The target is a DUF2314 domain-containing protein from Alphaproteobacteria: MNAAIAEAQEGFPRFKAAVAGQGGGPAIEVALVKYGFAAKTKGAEVEHVFLGDVHAKDGVLWGVVNADPVYTDEVSEGDAVMIEDARVSDWLYVIDGRGIGGFTFKLMWKTFSPLEKAAYRAQPPFLWLAHQLFD

The starting design is a 77-residue helical minibinder: MSLKEKFEKAYKELLYESIGLAKNEEIQDKILDLFDGFIEKVYKAKKEGKDKDFEKIIDELFEELEDEVEEFLKENN

The two are predicted to dock like this:
Amino acid sequence: MNAAIAEAQEGFPRFKAAVAGQGGGPAIEVALVKYGFAAKTKGAEVEHVFLGDVHAKDGVLWGVVNADPVYTDEVSEGDAVMIEDARVSDWLYVIDGRGIGGFTFKLMWKTFSPLEKAAYRAQPPFLWLAHQLFD
Amino acid sequence: MSLKEKFEKAYKELLYESIGLAKNEEIQDKILDLFDGFIEKVYKAKKEGKDKDFEKIIDELFEELEDEVEEFLKENN
Repeated sequence: MNAAIAEAQEGFPRFKAAVAGQGGGPAIEVALVKYGFAAKTKGAEVEHVFLGDVHAKDGVLWGVVNADPVYTDEVSEGDAVMIEDARVSDWLYVIDGRGIGGFTFKLMWKTFSPLEKAAYRAQPPFLWLAHQLFD
Repeated sequence: MSLKEKFEKAYKELLYESIGLAKNEEIQDKILDLFDGFIEKVYKAKKEGKDKDFEKIIDELFEELEDEVEEFLKENN
């Protein structure tokens, strides 16, 4: 897990360039960031939350909390978050139906039962990513 | 309800119904493969830009998927 987080963090400049449209390639269909919040209700633990609607504004990345967190009280679903690189644990984006990134999710996927996989496939964005992200 | 919302609801309902009929995890994994193939067909149809016919294409693809799952379960479950 720590190696996958490090790989995601090392590759985050690629994600930022893609979101900013600097590659001149096809439009991004989906952009997500996995972002750490303090889980004070569980001591000093960190809760990782997906941010959707990731976009660049005046050289700064913003995202929107995708679902209500379980433990953290820092944010709620729908809150806008200014993205700090140091708090990013994973990222992914989709171009032409092909997912790029998802370094930590690829590891978790290998341990999932079919029912757990079905739960993810039943929900956006994973429903629209099919299994391409996990090759 | 939007076409997207109808699609997501129908997909989720069919997926959980199909998984629930499977006798073991090996069969469930095979069912997941059928659903992955379905999503790729939906994506191809979207990229081809046949928006006028898109809902009909989706309905046909769901019928094909239901038939594929039924046949698979008869043969392997």

The site centers on a helical stretch of the target, where P114, L115, A118, A122 and L127 offer a nonpolar surface beside the positive charges of K117 and R121. The binder lays its first two helices against it and also reaches the target's D96, in a loop. Every structure and effect described here is computed, not measured. Below, residues belong to the binder unless marked as the target's.

Following F7Y and D29E, how does the binder compare with the starting design? Prediction: It is expected to bind worse. F7, in helix 1, rests against target L127, while D29, in helix 2, only grazes target P114 and K117. Tyrosine's hydroxyl may suit that greasy contact poorly, but the mutant has no reliable pose to check.

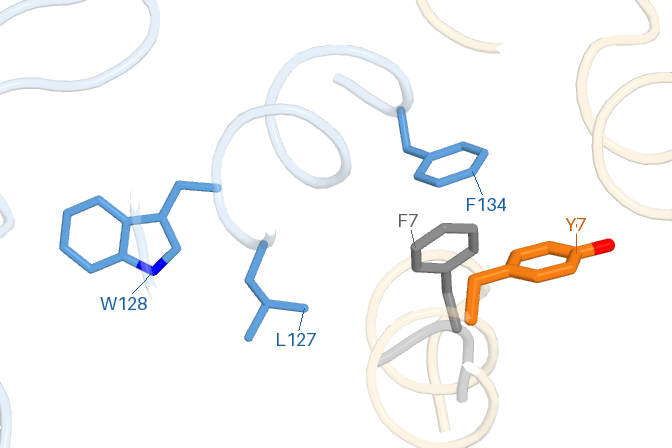
F7Y near target L127, W128 and F134, with the old side chain gray, the new one orange and target residues blue. Only one of the repeated predictions is pictured each time, with dashes for its possible hydrogen bonds; the discussion ignores those that don't recur across predictions.

Is the mutant with Y11F, E25K and V42E an improvement? Prediction: No, a step backward. Y11 normally lies against target A122 and L127, and E25 against target P114. The new contacts are uncertain, though a charge at position 42, which had no steady target contact, could disturb the binder's own packing.

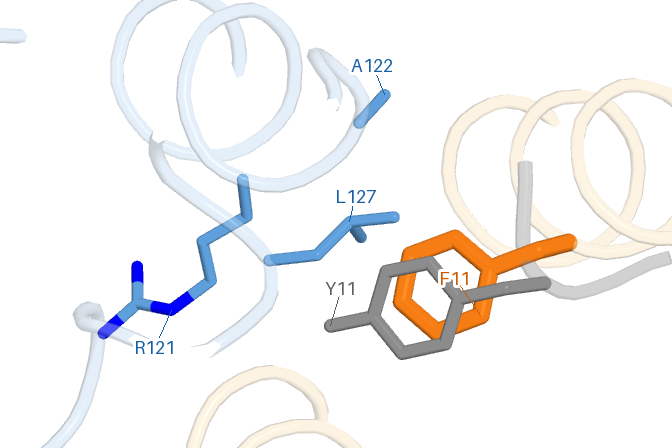
Y11F beside target R121, A122 and L127.

What do E8K, K12R and D29S do to binding? Prediction: Modelled binding weakens. E8 and K12 start out touching target L127 and A122, respectively. All told, the mutant is more positive, which might be unwelcome near target K117 and R121, but it cannot be placed with confidence.

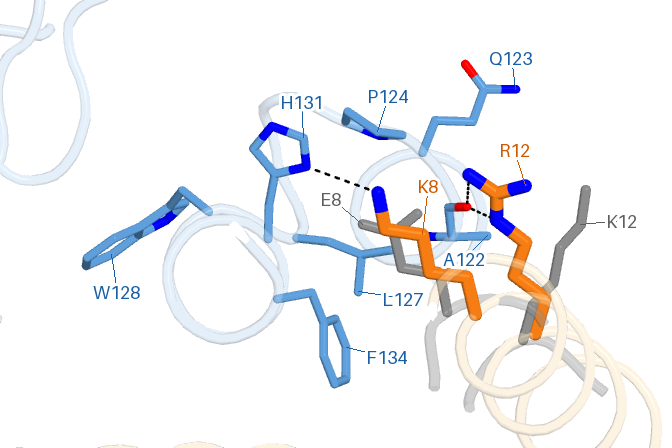
E8K and K12R with target A122, P124, L127 and W128.

How does the binder fare with Y11I, L15Y and D36Q? Prediction: It should bind worse. No dependable pose emerges. Glutamine removes the charge behind D36's salt bridge to target R121, and tyrosine may be too bulky where L15 meets target A118.

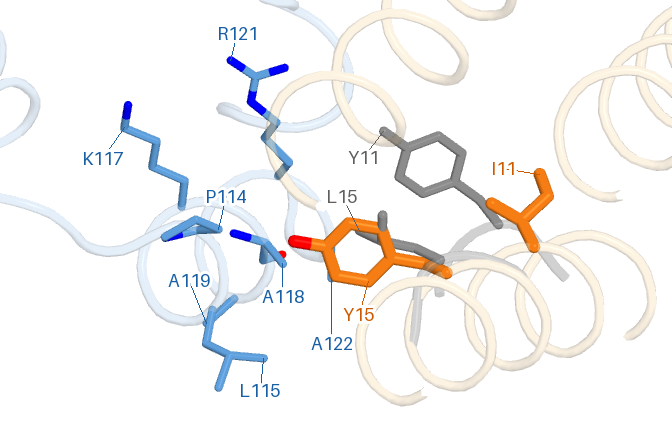
L15Y and Y11I laid onto the earlier pose, near target A118, R121 and A122.

Do Y16L, E40L and V42A improve on the starting design? Prediction: No, they set it back. Of the original residues, only Y16 has a steady partner, target A122. The mutant's placement is unclear, so contacts cannot explain the loss.

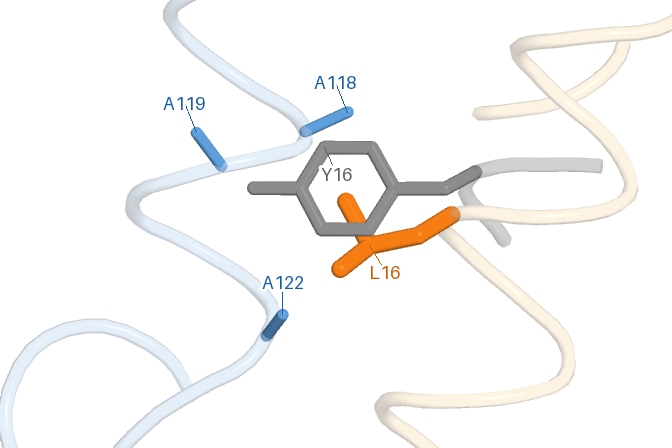
Y16L near target A118, A119 and A122.

What follows from Y11L, K12W and Y43H? Prediction: Computed binding becomes weaker. Y43, in helix 2, hydrogen-bonds to the backbone of target D96, and a shorter histidine may not reach. With two helix 1 contacts also altered and no trustworthy pose, that remains a guess.

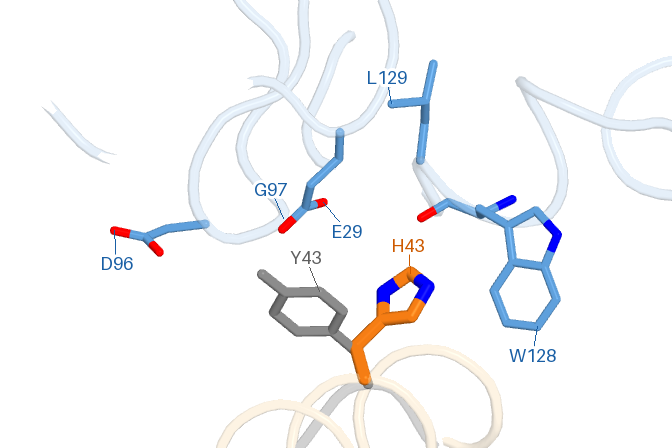
Y43H laid onto the earlier pose, near target D96, G97 and W128.

After Y11Q, D29E and D53N, how does binding compare? Prediction: It is expected to be worse. Glutamine puts a polar amide where a ring covered target A122 and L127, a plausible cost, while D53 sits in a loop with no lasting target contact. The new interface is unresolved.

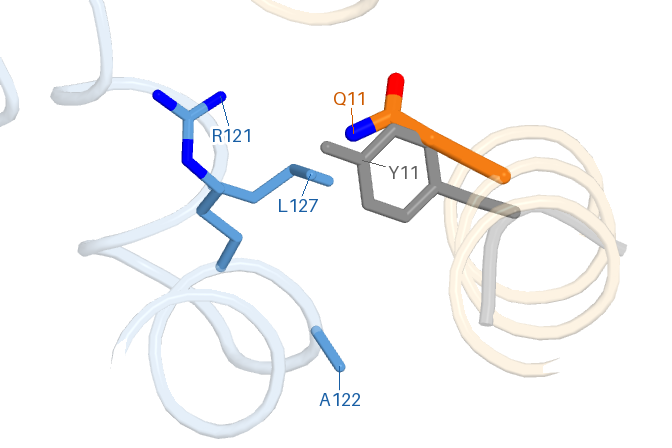
Y11Q beside target R121, A122 and L127.

Is the Y16L and I39Y mutant a step forward? Prediction: No, roughly equal. L16 keeps the contact with target A122. Where I39 touched target A130, Y39 meets target W128 and H131 and hydrogen-bonds to the backbone of target G97. L15 and I19 also pick up target R121 and A118, respectively. The extra contacts bring no clear benefit, and the starting design stays.

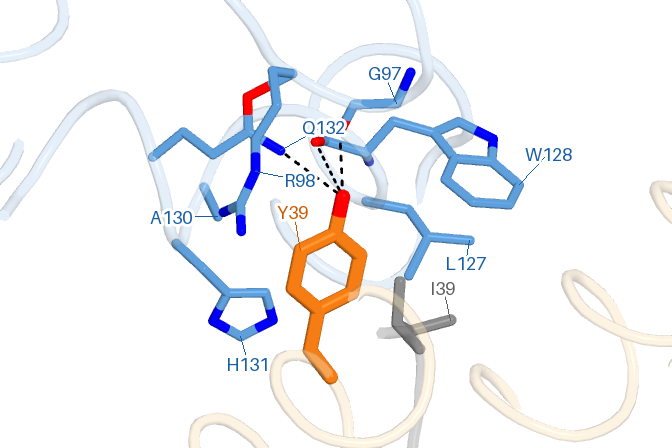
I39Y among target G97, W128, A130 and H131.

What effect do Y11V, Y16K and Y43F have? Prediction: Binding is modelled as weaker. The mutant finds no convincing pose. Phenylalanine lacks the hydroxyl that bonded to target D96, and helix 1 loses both rings that lay against target A122, so either change could matter.

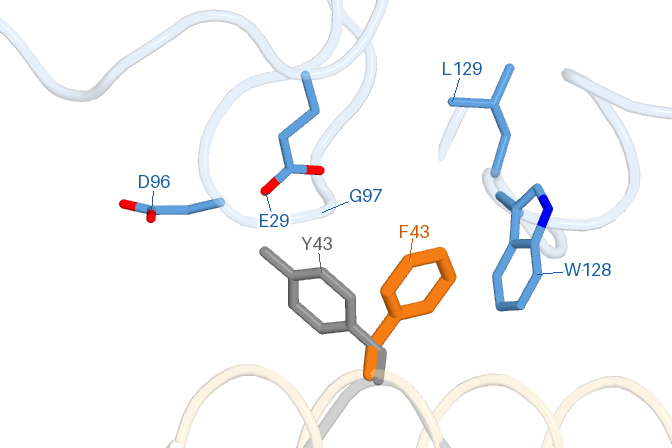
Y43F laid onto the earlier pose, near target D96, G97 and W128.

How does the binder compare after Y16K, E25D and L65F? Prediction: It should bind less well. The first two alter contacts with target A122 and P114, while L65F enlarges a helix 3 residue outside the interface. Without a reliable pose, the cause stays open.

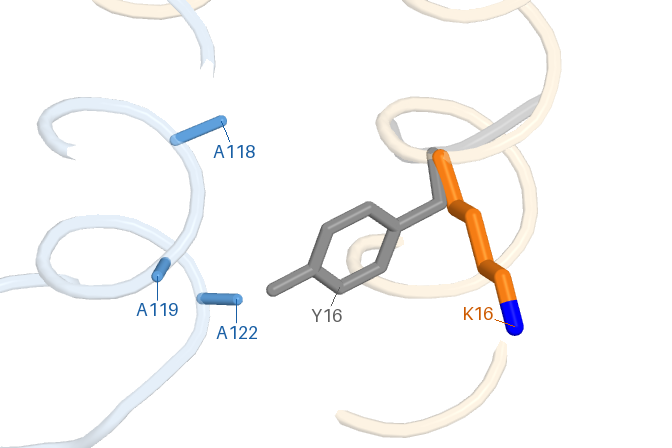
Y16K laid onto the earlier pose, near target A118, A119 and A122.

Does pairing E8D with I39F improve the design? Prediction: No, it loses ground. E8 touched target L127, and I39 target A130, but their replacements cannot be located with confidence. Aspartate is shorter than glutamate and less comfortable in a helix, which may contribute.

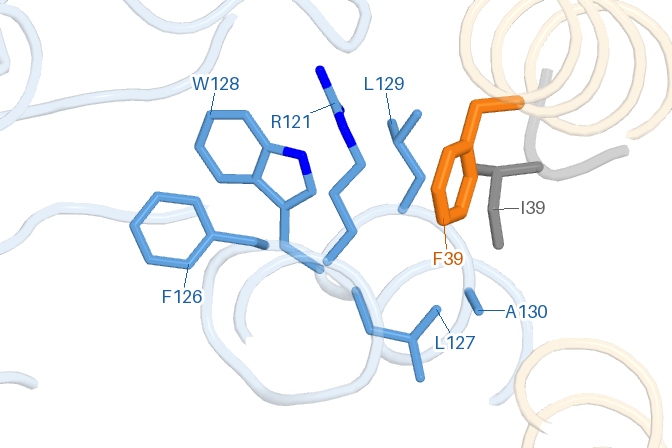
I39F near target L127, W128 and A130.

What happens with F7Y, Y16K and N77Q? Prediction: Expected binding weakens. The contacts at stake are with target L127 and A122, as the terminal N77 has no steady partner. F7Y and Y16K have each appeared in losing mutants, but this uncertain complex cannot separate them.

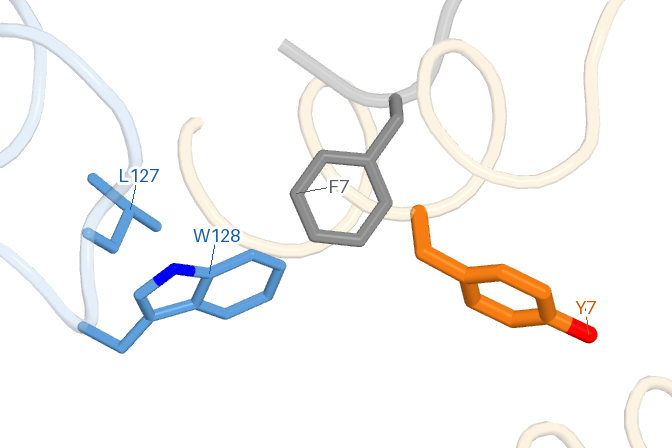
F7Y beside target L127 and W128.

With E8I, L15M and E40D, how does the binder measure up? Prediction: It is computed to bind worse. A branched isoleucine and a flexible methionine may fit less well where E8 and L15 met target L127 and A118, though no firm pose confirms it. The starting design is still the best design so far.

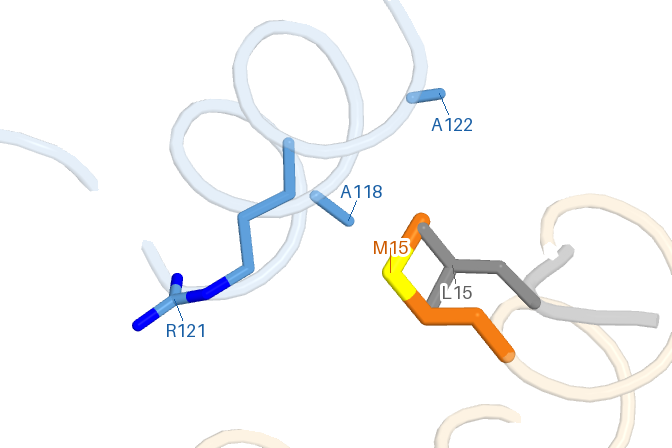
L15M near target A118, R121 and A122.

Is the D29E and E40D mutant an improvement? Prediction: Yes, it is. D29 only brushed the target, whereas the longer E29 rests on target P114 and forms a salt bridge with target K117. E40 had no steady partner, but the shorter D40 touches and hydrogen-bonds to target H131. Charge is unchanged, so reach is the likely reason, though neither mutation can take sole credit. Both appeared earlier in losing combinations, and both now carry forward.

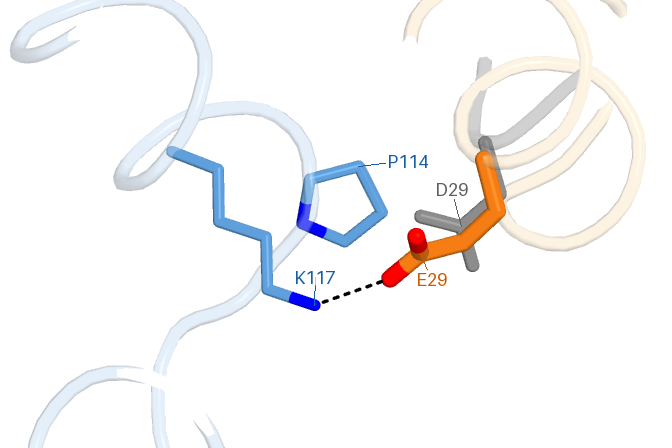
D29E beside target P114 and K117.

What does adding F7L alone do? Prediction: Modelled binding becomes stronger. In the best design so far, F7 lies against target W128. Leucine keeps that contact, and K4, E8 and I39 now join it. A smaller hydrophobic side chain seems to let both helices settle around the tryptophan. F7L is kept.

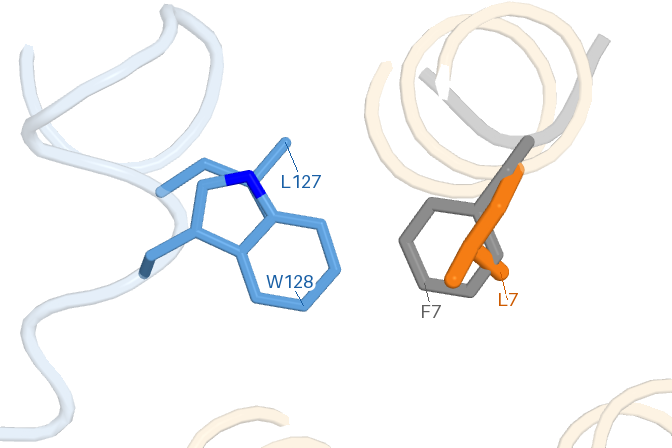
F7L beside target L127 and W128.

Following Y11W, L15F and I19V, how does the binder compare with the best design so far? Prediction: It is expected to bind far worse. Y11 was against target L127, L15 nestled among target A118, R121 and A122, and I19 skimmed target L115 and A118. Larger rings at 11 and 15 may push helix 1 away, although the mutant has no credible pose to inspect.

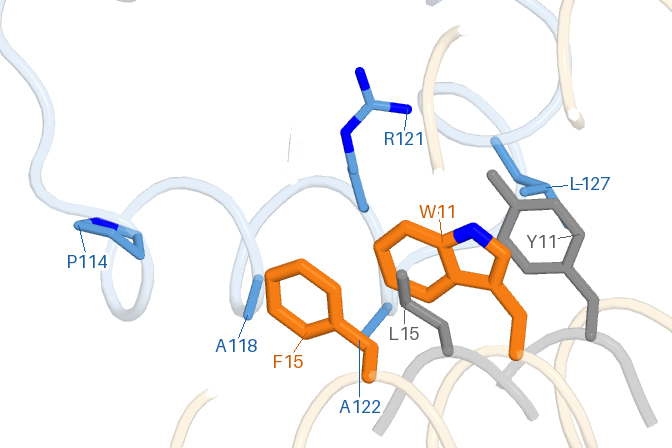
Y11W and L15F near target A118, R121, A122 and L127.

Is Q28R by itself an improvement? Prediction: No, a large step backward. Q28 sits against target P114, and with arginine there the binder can no longer be placed reliably. This mutation alone causes the drop in this background, but the contacts do not reveal why.

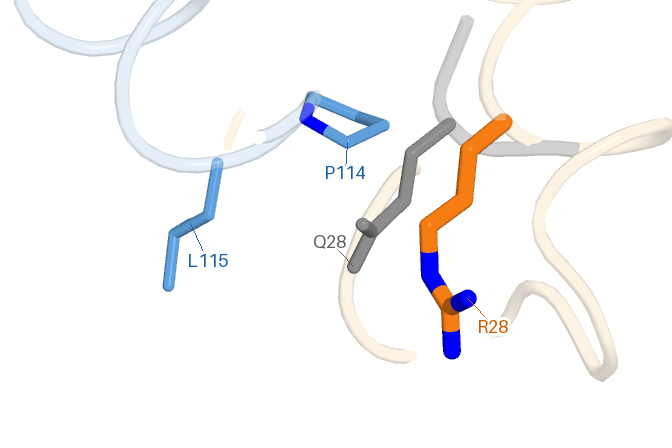
Q28R beside target P114 and L115.

What consequence do E25D, Q28R and F54M have together? Prediction: Computed binding strengthens. D25 keeps E25's contact with target P114, R28 extends from that proline to target L115, and I19 settles onto target A118. Position 54, in helix 3, has no steady target contact before or after. Since Q28R failed alone, its company matters. Perhaps aspartate, one helical turn away, positions the arginine, or methionine adjusts the binder's packing. All three are kept.

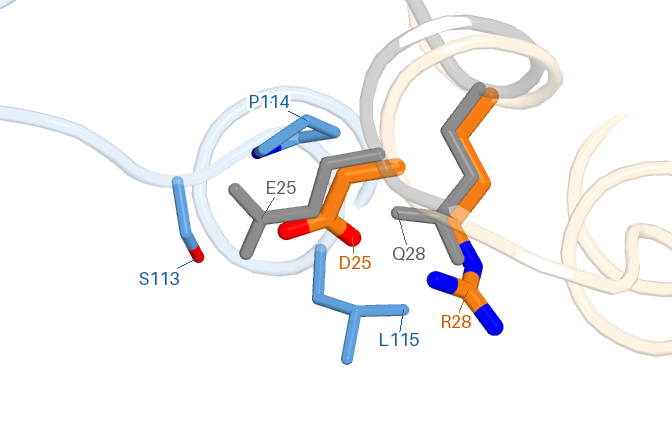
Q28R and E25D near target S113, P114 and L115.

The best design overall carries F7L, E25D, Q28R, D29E, E40D and F54M. It has a confidently modelled interface and is predicted to bind far better than the start: MSLKEKLEKAYKELLYESIGLAKNDEIREKILDLFDGFIDKVYKAKKEGKDKDMEKIIDELFEELEDEVEEFLKENN

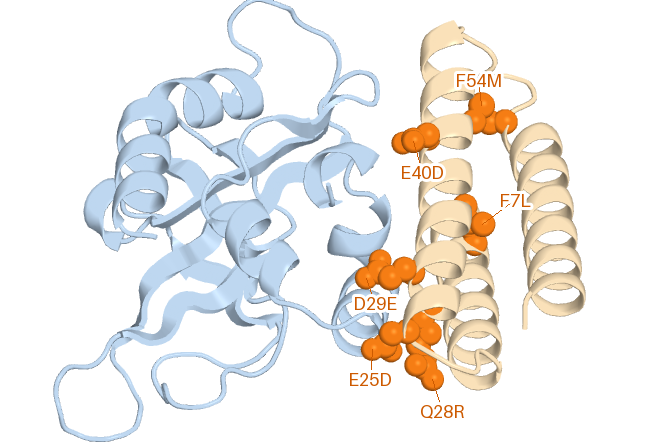
The final complex, with the target pale blue, the binder pale orange and the mutated side chains as orange spheres.

So what does this target want? The predictions favor a nonpolar center on helix 1, with leucine rather than phenylalanine at 7 against target W128, Y11 on target L127, and L15 among target A118, R121 and A122. E8 adds a hydrogen bond to target W128, which I39 and Y43 also flank, while D25, R28, E29 and L32 gather around target P114.

They also favor charged side chains of suitable length along helix 2: glutamate at 29 for target K117, aspartate at 36 for target R121, aspartate at 40 for target H131, and lysine at 46 for the target's own E29.

The predictions argue against arginine at 28 without its companion mutations. They also discourage replacing Y11, L15 or Y43, or putting tyrosine at 7 or lysine at 16, though those changes lost only in combinations and were never tried alone.